Designing an antibody Fv against a DUF2087 domain

The site is a largely helical surface where acidic side chains lie among hydrophobic ones, so a binder has to cover nonpolar patches while leaving the nearby carboxylates with either water or a polar partner. It belongs to a DUF2087 domain-containing protein from Microbacteriaceae. All structures and binding outcomes here come from computation, and none has been measured.

Target sequence: MSKFRPRDEYEALVYVIEFLARRHPAIDEDVIVGIVAEELERTSSVTVRSYIPELVERNTRRRLRDSVTPTAH

Starting Fv: VH: QVQLVQSGGGLVQPGGSLRVSCAASGFILGLYKMDWVRQAPGKGFEWVGRSKRKSPGTTTEYAASVRGRFTISRHTSEDLLYLELNTVKTEDTAVYFCARLRLRLGPGLEGRNYIDIWGQGTMVTVSS VL: DIQMTQSPSSVSASVGDRVIITCRASQGISSYLAWYQQKPGRAPRLLIYDASTLQSGVPSRFSGRGSGTEFTLTINSLQPEDFATYYCQQYYSNSYTFGGGTKVEIK

The predicted pose of the binder on its target:
């Protein structure tokens, strides 16, 4: 069962990265990309891939928000 | 499944040029920083340089020993990483490894990168 | 540059032995230290990152300890596949530096 096409998925993730970078201008883009890559890896066992970019965006956004929370330490 | 497959290498005369290649398999190269690291015969490892993820913000860092002589670049498909060795010296003789970096975030979103995957290595011999 | 000093340079051991490898940094590097295994003609393999965190797929007989300037890799029951050279590497700095290696040989 062919579940995804990595190039199409990558292109969607580029858009996610650009979107998040514009919303978070104080955050190094390399950090955003690193979190995106990590969240994508967490989906490696998922067979239905059509919503993976949206899931990765949502989880990345949450982690960026949580990382600056004063109570996180 | 996740691996780095290297090609190129061989014999080159001092002052000459050579290109070595690194292909990503099982992951999207464009999402990762990548290093070149070398190992002279019978010696330990020396870091050579780093290519950041994809453009447009791609910046490349080099060790002082190779700066100005070596160039790291990526193919437009983002699945190939290159190291071009120019003006080579006998001390450049080594096995050259490409390496994938994984981001480790610290407090305040400060990240450090460690190598999680290595390529198999490509021998470059600089000899007259 | 941060200098990494690794000892011993080699050790002869038997299957089942406990092997301890030490790595010392010329300055504090917190816990930003990795351990690699390399067999001749093969790619290095990540064993430990963050000084003590075992990489996925690495047997639990490997363990890492340390912080600051002193670090150890321990192989608790040496197996035939563990005969290799082991390297530490700091990633506190963007300019990575490596220990000189420890060759673990069959006695």
């Amino acid at each position: 069962m062919s579940k995804f096409r990595p190039r199409d998925e990558y292109e969607a993730l580029v858009y996610v990265i650009e979107f998040l970078a514009r919303r978070h201008p104080a955050i190094d883009e390399d950090v955003i990309v690193g979190i995106v890559a990590e969240e994508l890896e967490r989906t490696s066992s998922v067979t239905v891939r059509s919503y993976i970019p949206e899931l990765v965006e949502r989880n990345t956004r949450r982690r960026l928000r949580d990382s600056v929370t004063p109570t996180a330490h | 499944q996740v691996q780095l497959v290297q090609s190129g290498g061989g014999l080159v005369q001092p002052g000459g040029s050579l290109r070595v290649s690194c292909a990503a398999s099982g992951f999207i190269l464009g999402l990762y920083k990548m290093d070149w690291v070398r190992q002279a015969p019978g010696k330990g490892f020396e870091w050579v340089g780093r290519s950041k993820r994809k453009s447009p913000g791609t910046t490349t860092e080099y060790a002082a020993s190779v700066r100005g002589r070596f160039t790291i670049s990526r193919h437009t498909s983002e699945d190939l990483l290159y190291l071009e060795l120019n003006t080579v010296k006998t001390e450049d003789t080594a096995v050259y490894f490409c390496a994938r970096l994984r981001l480790r975030l610290g407090p305040g979103l400060e990240g450090r990168n460690y190598i999680d995957i290595w390529g198999q290595g490509t021998m470059v011999t600089v000899s007259s | 540059d941060i200098q990494m000093t690794q000892s011993p340079s080699s050790v002869s051991a038997s299957v089942g032995d406990r092997v301890i490898i030490t790595c010392r940094a010329s300055q504090g590097i917190s816990s930003y230290l990795a351990w690699y295994q390399q067999k001749p003609g093969r790619a290095p393999r990540l064993l430990i990152y963050d000084a003590s965190t075992l990489q996925s797929g690495v047997p639990s007989r490997f363990s890492g300890r340390g912080s600051g300037t002193e670090f150890t890799l321990t192989i608790n029951s040496l197996q035939p596949e563990d005969f290799a050279t082991y390297y530490c590497q700091q990633y506190y700095s963007n300019s990575y530096t490596f220990g000189g290696g420890t060759k673990v040989e069959i006695k």

Numbering runs sequentially along each chain, not by an antibody scheme. Binder residues are marked heavy or light. In the starting model, CDR-H1 reaches target Y10, D30, A37 and E41, CDR-H2 gathers around target D30, and CDR-H3 sets leucines around target V31 and arginines against target E41. Each candidate is made from the running best, initially this design.

The first candidate is heavy L31->E/K54->R. Heavy L31, in CDR-H1, rests on target Y10 and A37, while heavy K54, in CDR-H2, has no lasting partner. Set against the running best, the candidate is predicted to bind far worse. The Fv docks differently, with heavy E31 on target R22 and heavy R54 on target P25 and A26. A carboxylate plausibly suits the leucine's nonpolar seat poorly, though either replacement could be responsible.

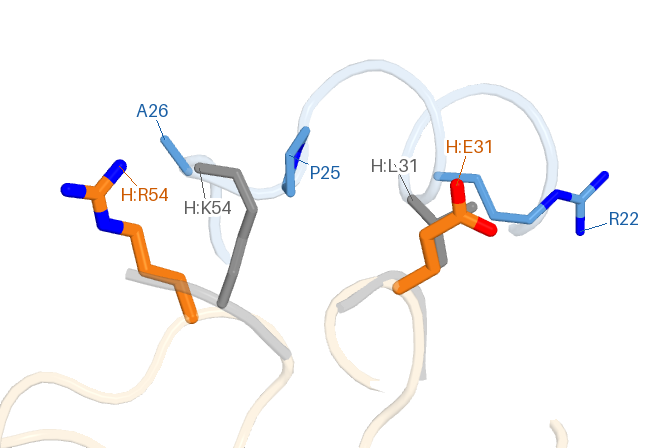
Heavy L31->E/K54->R near target R22, P25 and A26, with the old binder laid onto the new pose, old side chains gray, new ones orange and target residues blue. Each close-up shows one of several predicted models, with close polar atoms joined by dashes; the description keeps to bonds found in a majority of the models.

Heavy K52->N replaces a CDR-H2 lysine that forms a salt bridge with target D30. The computed outcome, compared with the running best, is a wash. The asparagine makes no steady contact. The bridge seems dispensable, perhaps because heavy K33 and R53 can also pair with target D30. The lysine stays.

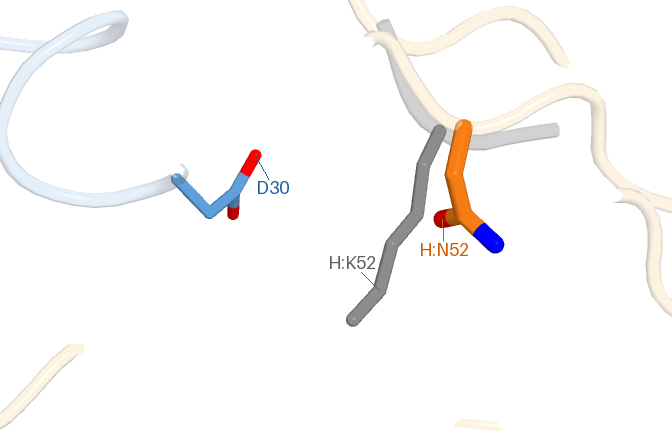
Heavy K52->N beside target D30.

Heavy I28->H/Y32->N alters CDR-H1, where the isoleucine touches target Y10 and the tyrosine lies on target A37 and hydrogen-bonds to E41. This candidate is modelled to be about as good a binder as the running best, and is not carried forward. Heavy H28 meets target R5 and Y10, while heavy N32 only grazes target A37. Heavy L31 trades target A37 for L13, and heavy R53 picks up target V14 and a salt bridge to E18. These gains may offset the missing tyrosine.

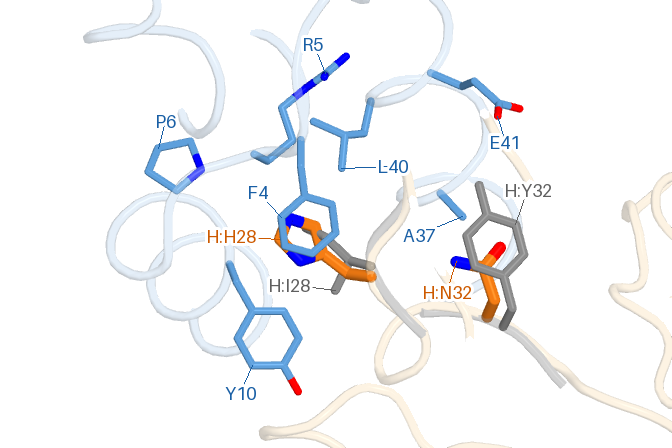
Heavy I28->H/Y32->N with target R5, Y10, A37 and E41.

Heavy I28->N changes only the isoleucine that leans on target Y10. With it in place, the binder is predicted to fall far short of the running best. No reliable pose emerges, so new contacts cannot be read. A short, polar amide probably offers too little surface to lie against the target's aromatic ring.

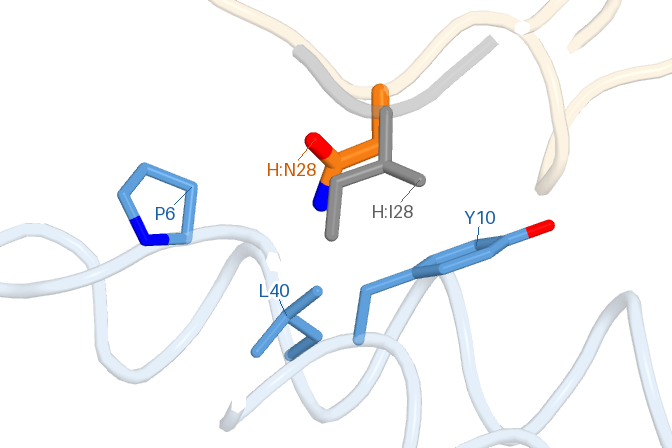
Heavy I28->N with target P6, Y10 and L40.

In heavy K33->N/L103->G, the outgoing CDR-H1 lysine lies against target D30 and forms a salt bridge with it, and the outgoing CDR-H3 leucine covers target V31 and G34. The predicted effect on binding is severely detrimental, and the Fv's placement becomes uncertain. Target G34 leaves a shallow hollow in the helix that leucine can fill and glycine cannot. That is a plausible cause, but the replacements are not tested apart.

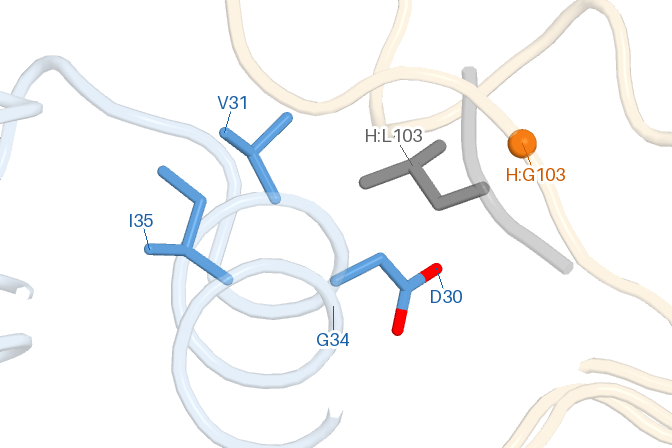
Heavy L103->G, laid onto the earlier design's pose, with target D30, V31, G34 and I35.

Heavy L31->M/Y32->G replaces the leucine on target Y10 and A37 and the tyrosine that engages target A37 and E41. In this candidate, the modelled interaction is weakened. The pose shifts: heavy M31 lies on target V14 and I17, heavy G32 holds nothing, and heavy S55 hydrogen-bonds to target E29. Losing the ring and making the loop more flexible may let CDR-H1 slide from its seat.

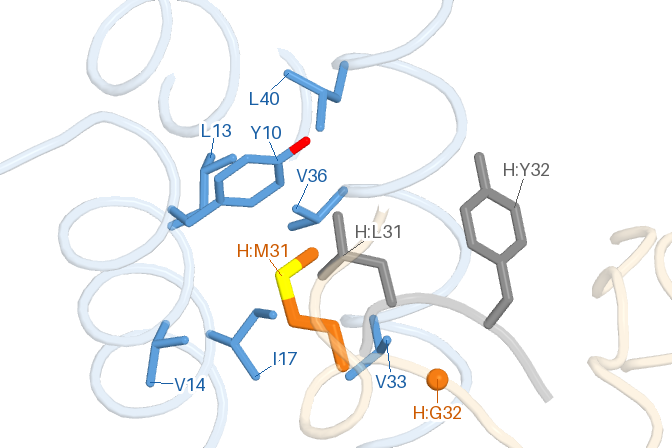
Heavy L31->M/Y32->G with target Y10, L13, V14 and I17.

Heavy R100->L/L109->F changes a CDR-H3 arginine paired with target E41 and a leucine of the same loop that touches target I27, V31 and S67. Its computed binding is far worse than that of the running best. Heavy L100 loses touch with the target, while heavy F109 keeps the leucine's partners and adds target I35 and L64. The lost charge pair may outweigh the extra packing, or the ring may fit less well than its contacts suggest.

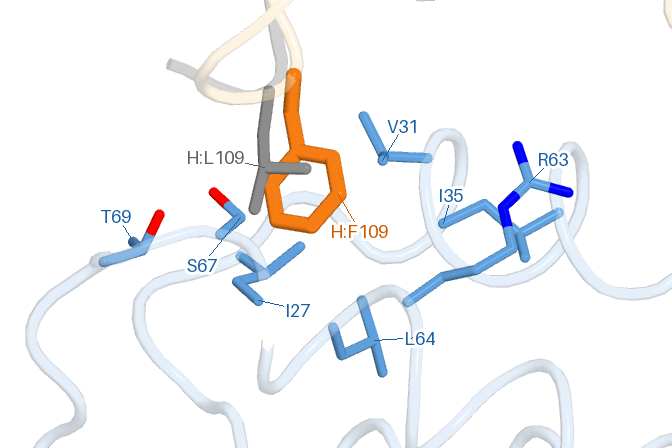
Heavy L109->F with target I27, V31, I35, L64 and S67.

Heavy R102->Q/L105->F also falls in CDR-H3, where the arginine forms a salt bridge with target E41 and the leucine sits on target V31 and I35. The predicted outcome relative to the running best is a large loss, with no dependable pose. Glutamine lacks the charge to complement a glutamate, and phenylalanine may be too bulky for the leucine's place. Either could account for the result.

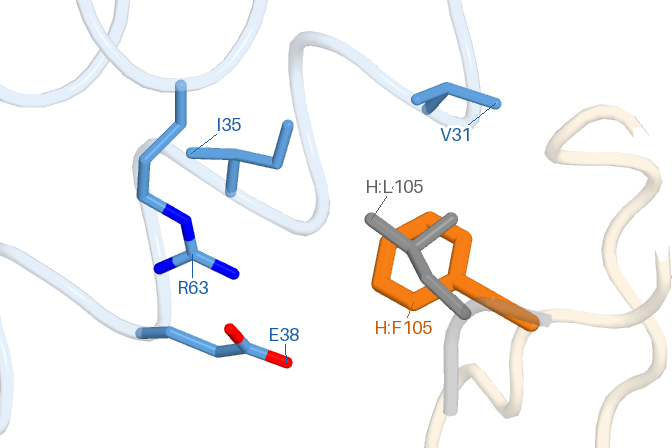
Heavy L105->F with target V31, I35, E38 and R63.

Heavy G30->R/L105->N replaces a CDR-H1 glycine that just brushes target Y10, along with the same leucine on target V31 and I35. The candidate is expected to be a far worse binder than the running best, which is still the starting design. The model settles on no clear arrangement. An amide is probably a poor cover for valine and isoleucine, and giving the glycine a long side chain may also disturb its loop.

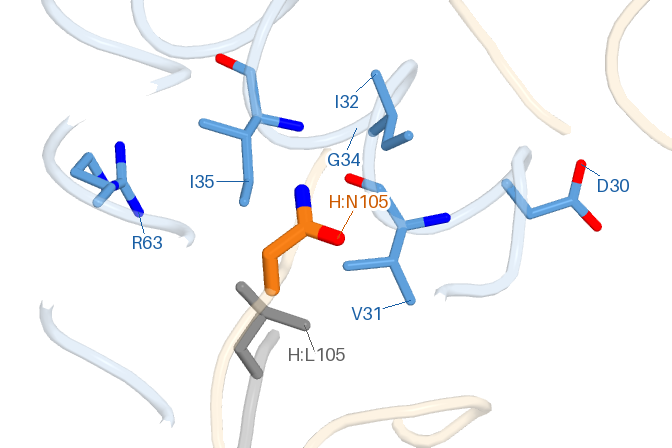
Heavy L105->N, laid onto the earlier design's pose, with target V31, G34 and I35.

Heavy S55->V/G111->Y changes positions in CDR-H2 and CDR-H3, respectively, that have no persistent contact with the target. With these in place, the binder is predicted to outbind the running best, and takes its place. Heavy V55 touches target V14. Heavy Y111 spreads over target D28, D30 and V31 and hydrogen-bonds to D28, while heavy L109 gives up target V31. Tyrosine seems suited to this mixed patch, offering a ring to the valine and a hydroxyl to the aspartate, though this candidate alone cannot assign the credit.

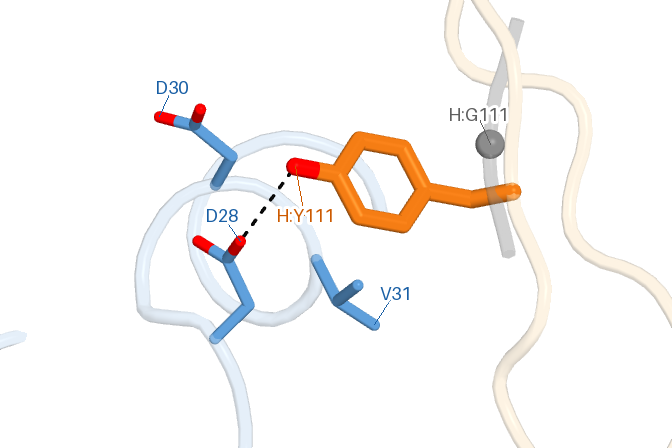
Heavy G111->Y with target D28, D30 and V31.

Heavy V55->D exchanges the new valine, which touches target V14, for an acid. The computed effect on binding is about neutral, and the valine is retained. The aspartate finds no regular partner. Since the valine's contact can go at no evident cost, heavy Y111 probably supplies most of the preceding gain.

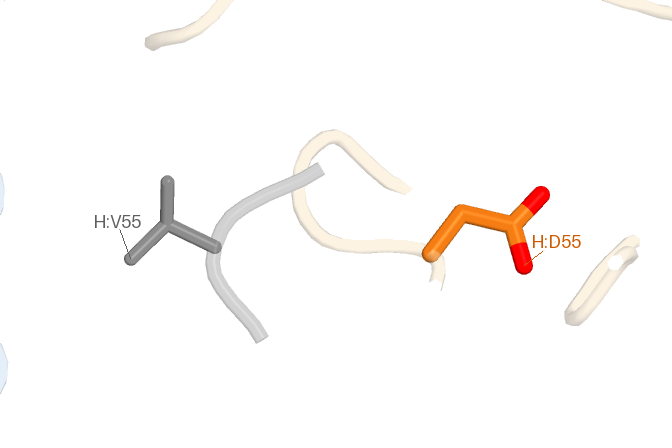
Heavy V55->D, with the old binder laid onto the new pose and no target residue near enough to draw.

Heavy I28->R returns to the CDR-H1 isoleucine on target Y10. Here the predicted interaction is strengthened, and the candidate becomes the running best. Heavy R28 still lies on target Y10. Elsewhere, heavy K52 settles against target D30, heavy Y111 adds a hydrogen bond to that aspartate, and a backbone hydrogen bond links heavy V55 with target E29, while heavy L31 leaves target A37. Unlike asparagine, arginine is long enough to lie along a ring, and its charge may suit an acidic target. The gain could equally come from the adjustments elsewhere.

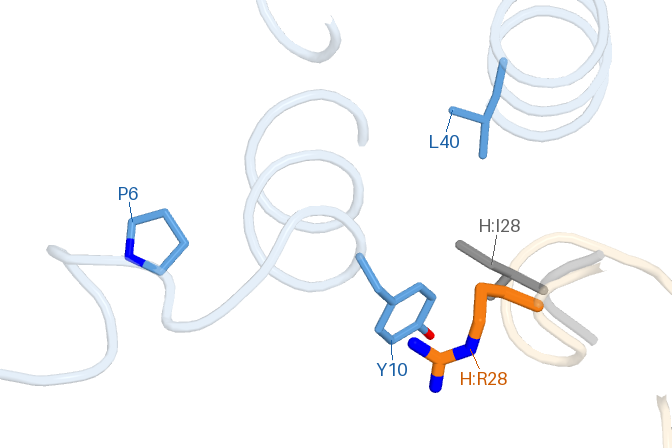
Heavy I28->R with target P6, Y10 and L40.

Heavy G30->F/L109->Y puts rings in place of the glycine skimming target Y10 and the leucine now on target I27 and S67. Weighed against the running best, its binding is predicted to be worse. Heavy F30 lies on target Y10 and L13, and heavy Y109 on target I27 and V68. Heavy R28 and L31 both lose target Y10, although the latter regains target A37. The phenylalanine may displace its neighbours from a useful contact, but a cost from the tyrosine cannot be excluded.

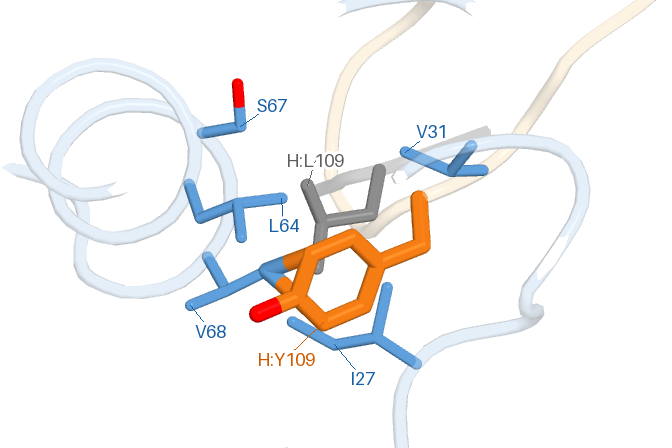
Heavy L109->Y with target I27, S67 and V68.

The next candidate is heavy R53->F/light S95->R. In the running best, this CDR-H2 arginine touches target V14 and forms a salt bridge with E18, and the CDR-L3 serine has no steady contact. The candidate is computed to bind about as well as the running best, and is not kept. Heavy F53 rests on target D30 and V33, light R95 stays unengaged, and heavy V55 loses its contacts with target E18 and E29. New packing may roughly repay what is lost.

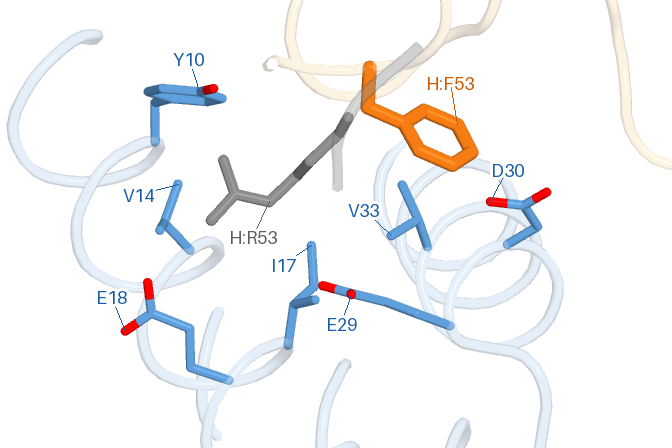
Heavy R53->F with target V14, E18, D30 and V33.

Heavy K33->W replaces the CDR-H1 lysine paired with target D30. With tryptophan there, the binder is predicted to underperform the running best by a wide margin, and no trustworthy pose results. Tryptophan cannot form the salt bridge, but the trouble may well be its bulk, since a rigid indole could crowd the target or the neighbouring loops.

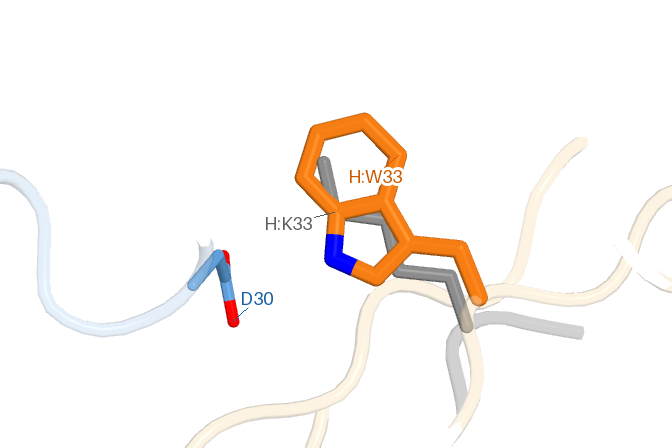
Heavy K33->W beside target D30.

Heavy R28->Y/K33->P replaces the arginine on target Y10 and the same lysine on target D30. The predicted effect on binding is favorable, and both replacements are kept. Heavy Y28 nestles among target E9, Y10, L13 and L40 and hydrogen-bonds to E9. Heavy P33 has no lasting contact, and heavy L31 recovers target A37. The tyrosine's fit is a plausible source of the gain, although proline may help by shaping the loop, and neither is tested alone. In this setting the lysine's salt bridge appears unnecessary, which supports crowding as the problem with tryptophan.

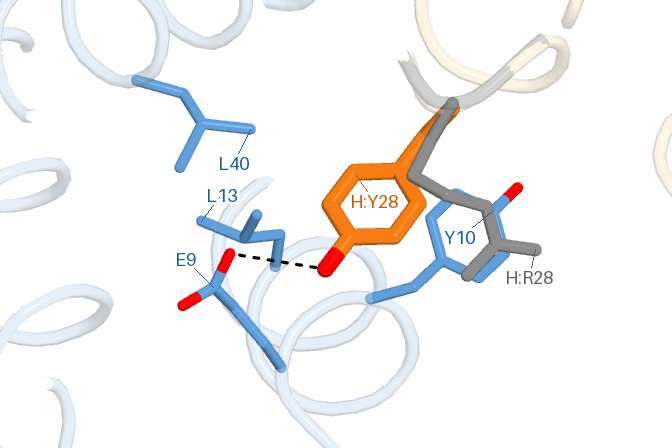
Heavy R28->Y with target E9, Y10, L13 and L40.

This last candidate is the best overall. It differs from the start by heavy I28->Y/K33->P/S55->V/G111->Y, is predicted to bind far better, and has a confidently modelled interface.

Final Fv: VH: QVQLVQSGGGLVQPGGSLRVSCAASGFYLGLYPMDWVRQAPGKGFEWVGRSKRKVPGTTTEYAASVRGRFTISRHTSEDLLYLELNTVKTEDTAVYFCARLRLRLGPGLEYRNYIDIWGQGTMVTVSS VL: DIQMTQSPSSVSASVGDRVIITCRASQGISSYLAWYQQKPGRAPRLLIYDASTLQSGVPSRFSGRGSGTEFTLTINSLQPEDFATYYCQQYYSNSYTFGGGTKVEIK

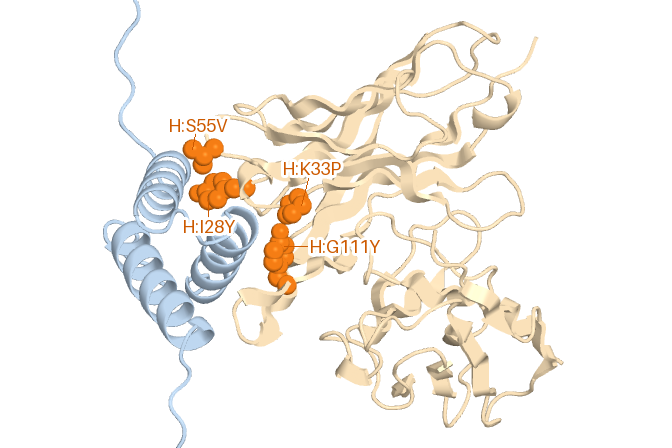
The whole final complex, with the target pale blue, the binder pale orange and side chains that differ from the start as orange spheres.

The predictions favor a heavy-chain interface that covers the target's nonpolar patches and offers polar partners to the acids beside them. Tyrosine does both jobs at heavy 28, against target E9, Y10, L13 and L40, and at heavy 111, against target D28, D30 and V31. Heavy 28 seems to need a sizeable side chain, as arginine also serves. The leucines at heavy 31, 103, 105 and 109 look worth keeping, the first for target Y10 and A37 and the rest for the surface formed by target I27, V31, G34, I35, S67 and V68. So do the arginines at heavy 100 and 102, of which the latter joins heavy Y32 in holding target E41 in the final model. The evidence for these leucines and arginines comes only from paired replacements.

Heavy 52, 53 and 55 contact target D30, E18 and E29 but tolerate the replacements tried. The predictions argue most directly against a short amide at heavy 28 and a bulky ring at heavy 33. More tentatively, they disfavor large side chains at heavy 30, removing positive charge opposite target E41, and exchanging the interface leucines for polar, tiny or aromatic residues.